# Reading a minibinder interface on a bacterial ferredoxin

An arginine near the start of the target chain is the landmark of this site. It lies at the beginning of a helix, and in the starting design acidic side chains of the binder gather around its positive charge. The target is a bacterial protein listed as a ferredoxin, and the binder is a helical minibinder of 93 residues.

The target sequence is: MNHQATHTASRSLQACIQMCQDCHTTCLQTLSYCLTQGGEHTEKGHLTTLQDCADICQTSADFMLRESHLHQHTCQACAEICLHCAEHCSKMNDETMQRCADVCRQCAESCREMASMHH

The starting binder sequence is: NKKKELKKILDKKLDKSAEELKKARPGADDEYVGRVLAPFALFIFAKAAEEIFPEKEANKLIDKFEKKLSKVPEKKMTVKKIKKLIAEALGLD

This is the structural model for those sequences.
């Protein structure tokens, strides 16, 4: 673990960034997995949901890494999209899909908390 | 008193998230729920500590809680255990 001594980002912000980065990675790996499985795993709505989740997680992490004052808006979107993705993945009786759902739920809960902290 | 209030807030958030996870995944056992929620517990602990305590004290508490979490095997993590570790990190035990 190597942290820059002059960076003042809070521990909670760093934790949320890491969760978004992990969710981004998981959604892309899951998308690749779905493409190798075929059948219901390649249903268009399912694949686009995974890609949308990966995109918003990356965007949300980027906003937080820059400490953008607008990151609460991307965190709100990230929370909603990740929850939708988790529901999609949960409908499949597949261990890989369930793991993706779990990661997406963790990210959604953290982003919801981050989006509401302003007030 | 501040640490007792923090403990109460965190316990409530953990219980709410555990209920929602169990609804989404019927049949989830306590160890599954604990494993999924442990990273979230660290996040909400950090966020609340940063809101309540000065930066240096908050970081010290967060480091203590994170270290305690890392020592628990994943198969033995539960919400009950997380709550106990929160109390220990805050010196309420």

From the target's Arg11 and Ser12, the site runs across Ala15, Cys16 and Met114 to a largely polar helical face bearing Asp102, Gln106, Glu109 and Glu113. The binder's second helix spans this surface, with further contacts from its first and third helices and a loop.

Every structure and every outcome here comes from computation, and none from a laboratory assay. Each mutant is made from the running best, initially the starting design, and is compared with it.

## The acids around Arg11

Glu66, on the binder's third helix, forms a salt bridge with the target's Arg11. The edit Glu66Asp keeps the carboxylate and shortens the side chain by one methylene. The modelled interface is essentially unchanged, and the edit is not carried forward. Asp66 still forms the salt bridge, perhaps because the long, flexible arginine can accommodate a partner of either length.

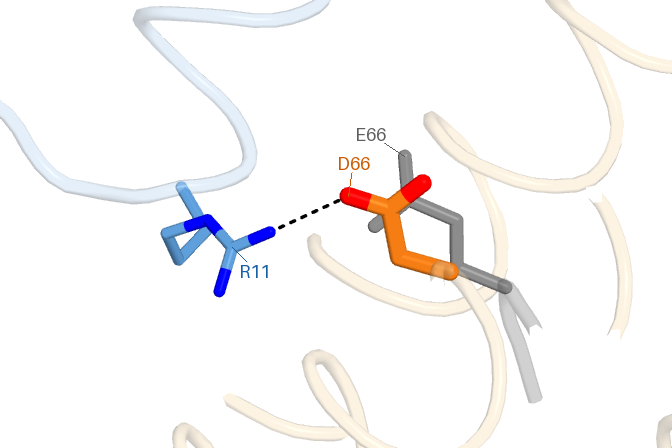
Glu66Asp beside the target's Arg11, with the old side chain in gray, the new one in orange and target residues in blue. Here and below, any dashes link polar atoms that lie close in one sampled model; the text follows the consensus of the predictions, so the two can differ.

Glu66Asn replaces the same salt-bridging glutamate with a neutral amide. The predicted effect is strongly negative, and the mutant is dropped. No reliable binding arrangement emerges, so its contacts cannot be read. The comparison with aspartate is still instructive: the two side chains are nearly the same size, which points to negative charge as the property that matters here.

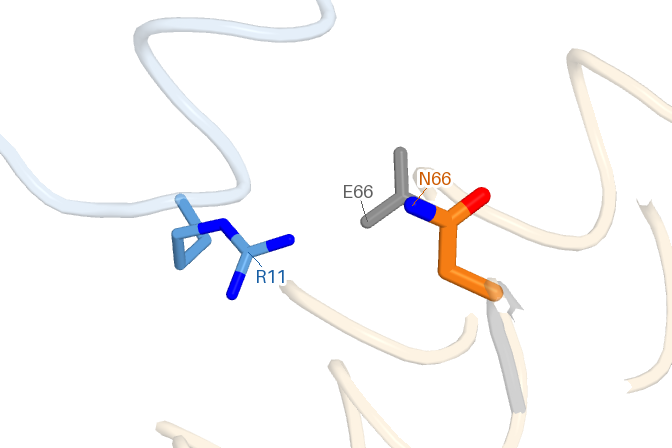
Glu66Asn, overlaid on the earlier design's pose, with the target's Arg11.

The binder's Glu50, on the second helix, lies against the target's Arg11 and Ser12, hydrogen bonding to the backbone of both and to the serine side chain. Shortening it with Glu50Asp is computed to be highly unfavorable, and glutamate stays. Asp50 keeps the hydrogen bonds but loses the close packing against both residues. The extra methylene probably lets glutamate cover the surface while its carboxylate reaches the backbone. The same substitution can thus be harmless at one position and costly at another.

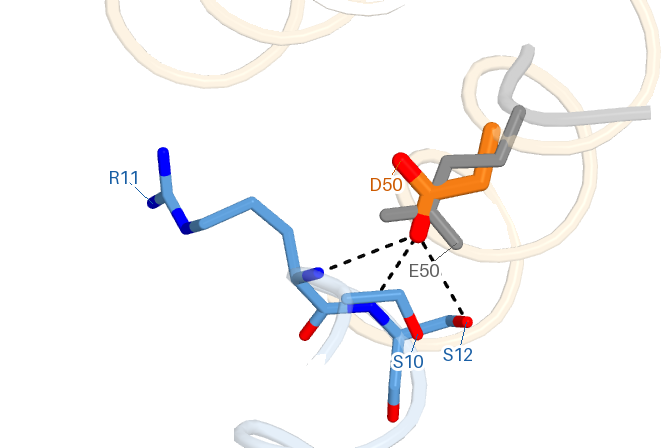
Glu50Asp with Ser10, Arg11 and Ser12 of the target.

## Along the first and second helices

Ser17, on the binder's first helix, only grazes the target's Glu109. With Ser17Gly, which removes the side chain, the predicted effect is neutral, and the running best keeps its serine. Gly17 has no persistent contact with the target, and the binder's Val36 loses its contact with Asp102. Neither contact seems to contribute much in this design.

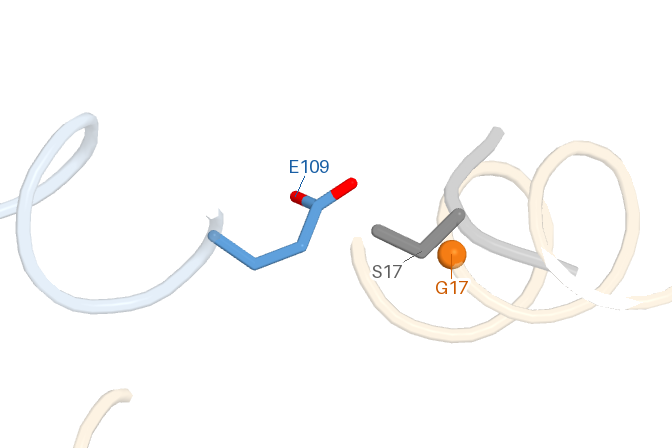
Ser17Gly near the target's Glu109.

Ala46, on the binder's second helix, rests its methyl group against the target's Arg11 and Ser12. Ala46Tyr puts a phenolic ring in its place. The modelled interface deteriorates sharply, and the edit is discarded. The mutant cannot be placed on the target with confidence. A plausible reading is that the helix approaches too closely here to leave room for a ring.

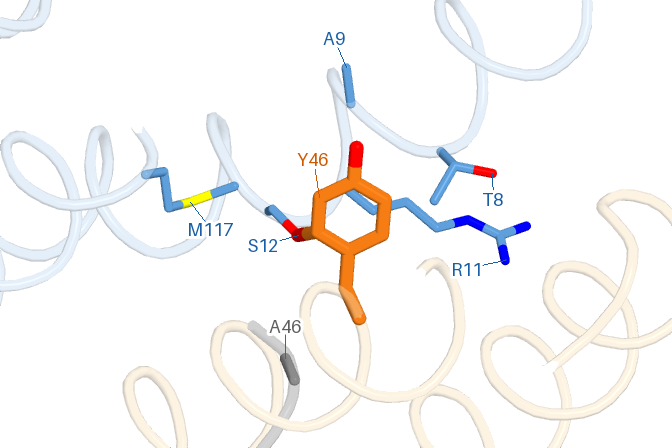
Ala46Tyr with the target's Thr8, Ala9, Arg11, Ser12 and Met117.

Earlier in that helix, the binder's Pro39 lightly brushes the target's Met19 and Gln106. Pro39Val is computed to be unfavorable, so proline remains. Val39 does settle against Met19, a seemingly reasonable hydrophobic pairing, and the contacts alone do not explain the loss. Proline constrains the backbone and often bends a helix, so it may be helping to shape this one to the target.

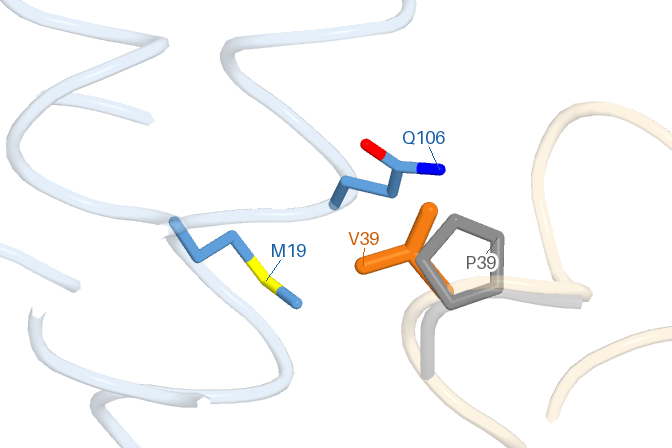
Pro39Val with Met19 and Gln106 of the target.

Ala46His returns to the binder's methyl group beside Arg11 and Ser12, this time substituting a smaller, more polar ring than tyrosine's. The predicted effect is severely negative, and alanine is retained. Again no dependable complex is obtained. Histidine can both donate and accept hydrogen bonds, but that ability is presumably of little use if the ring does not fit.

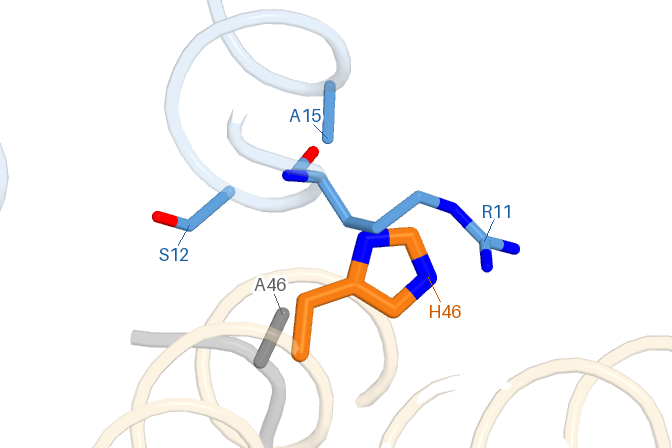
Ala46His with the target's Arg11, Ser12 and Ala15.

Ala46Trp exchanges the same alanine for an indole, a group that can stack against arginine in other proteins. Here it is computed to be very unfavorable and is set aside. The position of the binder is once more uncertain. Rings of differing size and polarity have now given the same result, which makes bulk the likeliest common cause.

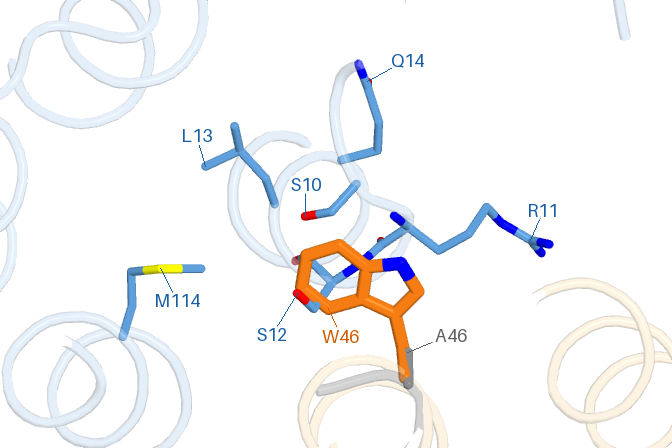
Ala46Trp, overlaid on the earlier design's pose, with target residues Ser10 through Gln14 and Met114.

The binder's Ile44, also on the second helix, leans against the target's Glu113. With Ile44Tyr the modelled interface deteriorates, and isoleucine is kept. Tyr44 touches the same glutamate but finds no new partner and makes no hydrogen bond to it. The larger side chain apparently adds nothing useful, though the contacts do not show why it does harm.

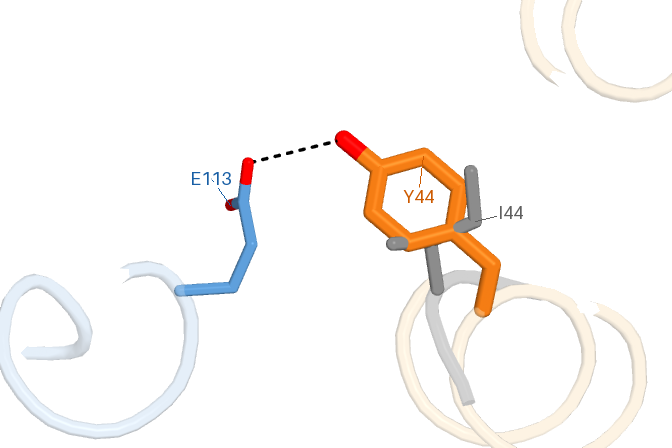
Ile44Tyr beside the target's Glu113.

## Around Asp102 and Ser12

Val36, toward the start of the binder's second helix, contacts the target's Asp102 and Gln106. Val36Phe replaces its short branched side chain with an aromatic ring. The predicted effect is positive, and this mutant becomes the running best.

Phe36 keeps both neighbors, extends to the target's Arg99 and Val103, and makes a hydrogen bond with Gln106 that involves the backbone. Elsewhere, the binder's Lys47 loses its salt bridge with Glu113 and its contact with Met117. The broader coverage probably outweighs those losses. Even a polar helical face offers nonpolar surface, here a valine and the carbon stems of its neighbors, on which a ring can lie.

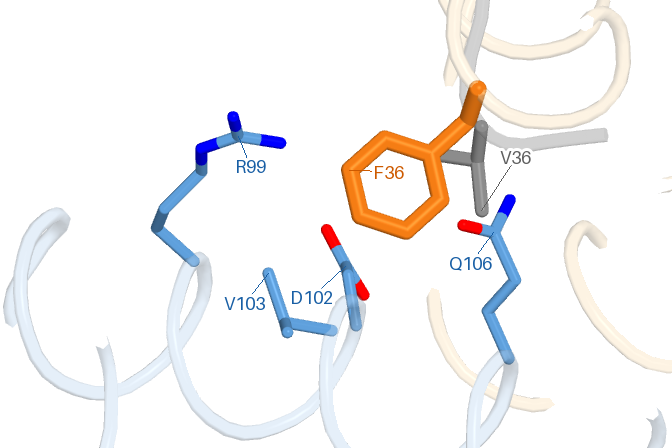
Val36Phe with Arg99, Asp102, Val103 and Gln106 of the target.

With Phe36 in place, Ala46Val makes a modest enlargement of the binder's alanine that faces Arg11 and Ser12. The modelled interface deteriorates markedly, and the edit is not adopted. Val46 touches the same target residues as alanine, so the identity of its partners explains nothing. Taken with the ring substitutions, the result suggests a space so tight that even a branched side chain of this size is too much.

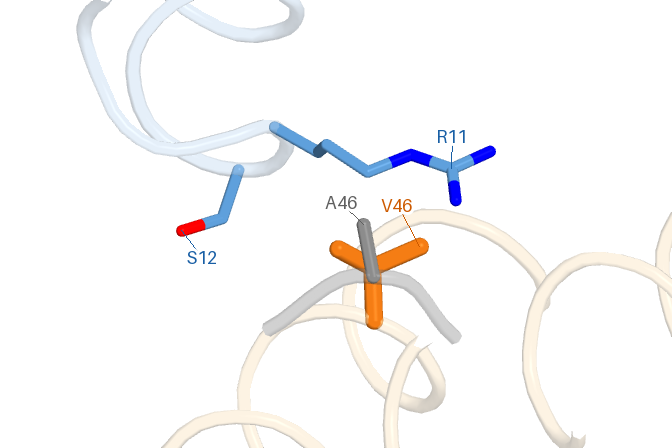
Ala46Val with the target's Arg11 and Ser12.

Arg25 sits in the loop between the binder's first and second helices. In the running best it forms salt bridges with the target's Glu95 and Asp102, and also lies against the latter. Arg25Tyr is computed to be strongly unfavorable, so arginine stays.

Tyr25 loses the salt bridges and only skims the target's Gln98. The changes spread along the binder: Phe36 trades Val103 for Arg105, and Glu50 no longer lies closely against Ser12. The arginine probably anchors this end of the interface to the acidic patch, a job for which a neutral ring is poorly suited.

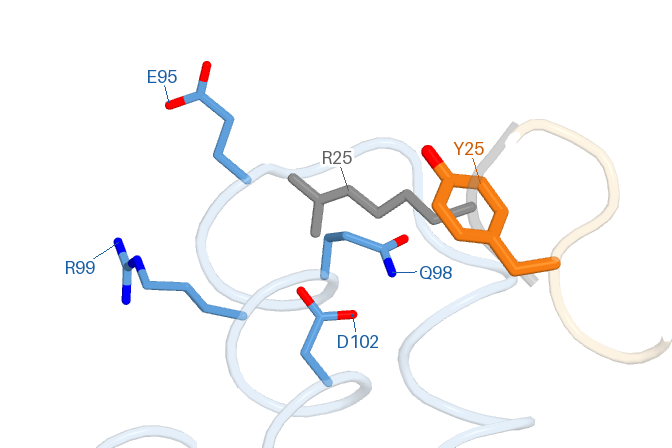
Arg25Tyr with the target's Glu95, Gln98, Arg99 and Asp102.

Nearby, the binder's Tyr32 rests on the target's Asp102 and hydrogen bonds to it. For Tyr32Leu the predicted effect is negative, and the edit is left behind. Leu32 makes no lasting contact with the target. Leucine is shorter and has no hydroxyl to offer the carboxylate, so lost reach and lost hydrogen bonding may both contribute.

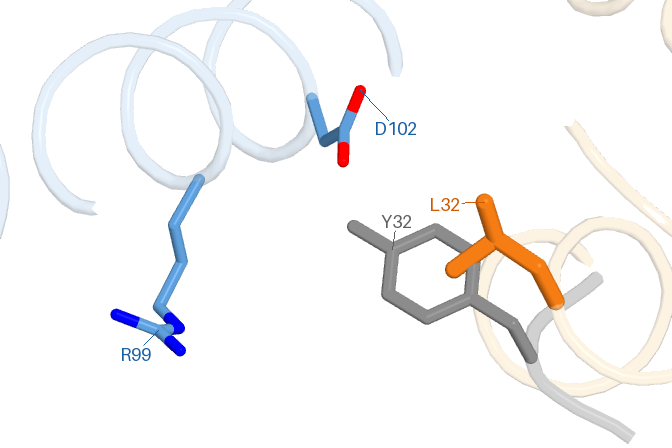
Tyr32Leu near Arg99 and Asp102 of the target.

Ala46Ser adds a hydroxyl to the binder's methyl group next to Arg11 and Ser12. The modelled interface holds about level, and the running best keeps alanine. Ser46 contacts the same target residues without gaining a hydrogen bond. Since polar serine is tolerated and nonpolar valine is not, the position appears to select for small size more than for hydrophobicity.

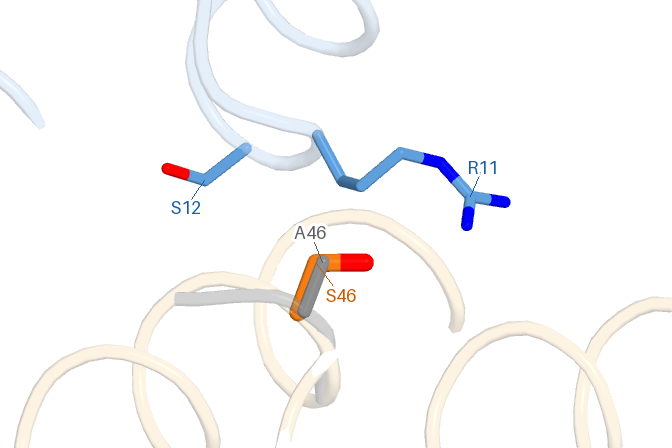
Ala46Ser with the target's Arg11 and Ser12.

## The loop and the second helix

Arg35 is next to Phe36 on the binder's second helix and has no sustained contact with the target. Arg35Tyr swaps its positive charge for a neutral aromatic ring. The edit is computed to be favorable, making Arg35Tyr/Val36Phe the running best. Tyr35 has no sustained target contact either, so direct interactions do not account for the gain. It might steady the binder's own structure or alter the local charge balance, but both ideas are conjecture.

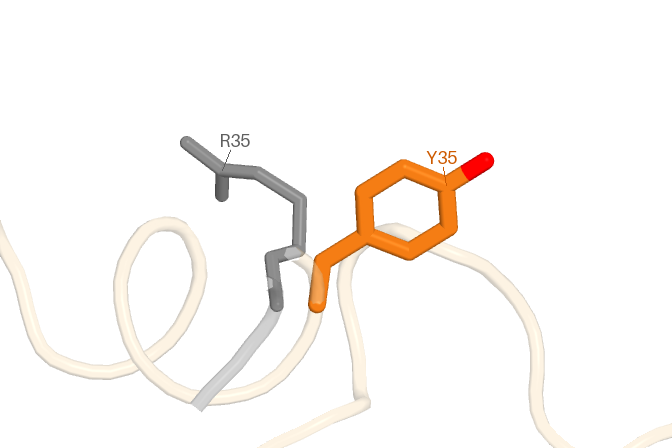
Arg35Tyr, with no target residue close enough to be drawn.

The binder's Pro26 follows Arg25 in the loop and does not regularly touch the target. Pro26Lys makes no appreciable difference to the prediction and is not kept. Lys26 likewise stays clear of the target. A positive charge seems to gain little merely from being next to a residue that pairs with acids.

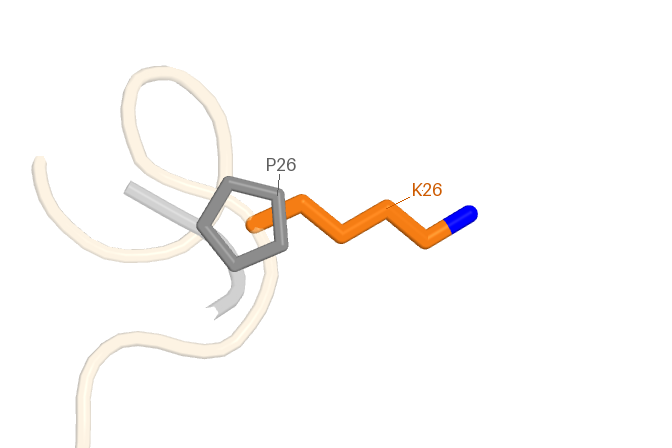
Pro26Lys, with no target residue near enough to appear.

Phe43, in the middle of the binder's second helix, bridges two target helices. It touches Ser12, Ala15 and Cys16 on one, and Ser110, Glu113 and Met114 on the other. With Phe43His the modelled interface deteriorates, and phenylalanine is retained.

His43 keeps most of these neighbors and gains a hydrogen bond to Ser110, but loses Glu113. The binder's Ile44 picks up contact with Glu113, while Lys47 loses contact with Ser12. The smaller, polar ring probably fills this partly hydrophobic patch less well, and the new hydrogen bond does not make up the difference.

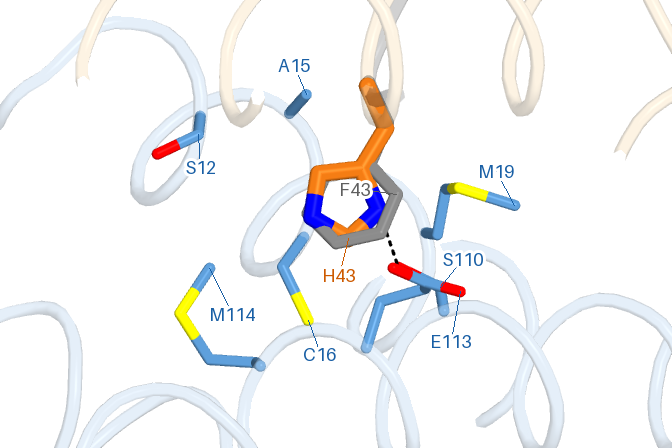
Phe43His with the target's Ser12, Ala15, Cys16, Met19, Ser110, Glu113 and Met114.

## The whole interface

The best design overall is Arg35Tyr/Val36Phe. Relative to the start, the predicted effect is strongly positive, and the interface is modelled with confidence.

Its sequence is: NKKKELKKILDKKLDKSAEELKKARPGADDEYVGYFLAPFALFIFAKAAEEIFPEKEANKLIDKFEKKLSKVPEKKMTVKKIKKLIAEALGLD

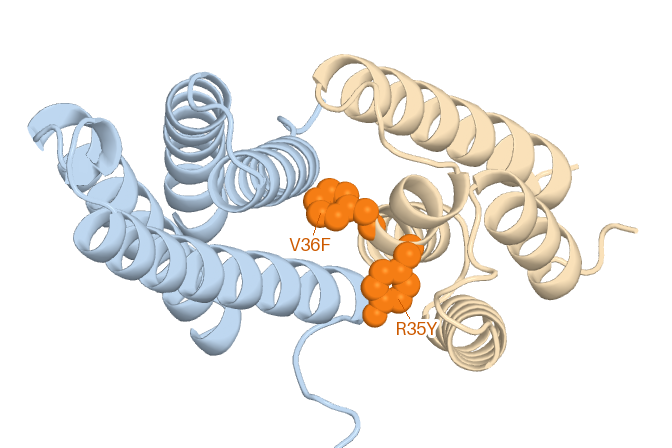
The final complex, with the target in pale blue, the binder in pale orange and the side chains that differ from the start as orange spheres.

The predictions favor a binder with charge matched to each end of the site and aromatic rings between. At the target's Arg11, they favor an acid of either length at binder position 66 and the full reach of glutamate at 50. The binder's Ile62 and Asp63 also contact this arginine, but their roles are untested. At the other end, they favor Arg25 against the target's Glu95 and Asp102, with Tyr32 hydrogen bonding to the aspartate.

Between those ends, the preferred binder residues are Phe36 over the target's Val103 and Gln106, and Phe43 across the patch formed by Ala15, Cys16 and Met114. Position 46 needs to stay as small as alanine or serine. Tyr35, Pro39 and Ile44 are each preferred to the one alternative tried, for reasons the contacts leave open, while positions 17 and 26 are indifferent to the edits made there.

The changes to avoid, according to these predictions, are added bulk at 46, loss of charge at 25 or 66, a shorter acid at 50, leucine in place of the hydrogen-bonding ring at 32, and a smaller, polar ring at 43.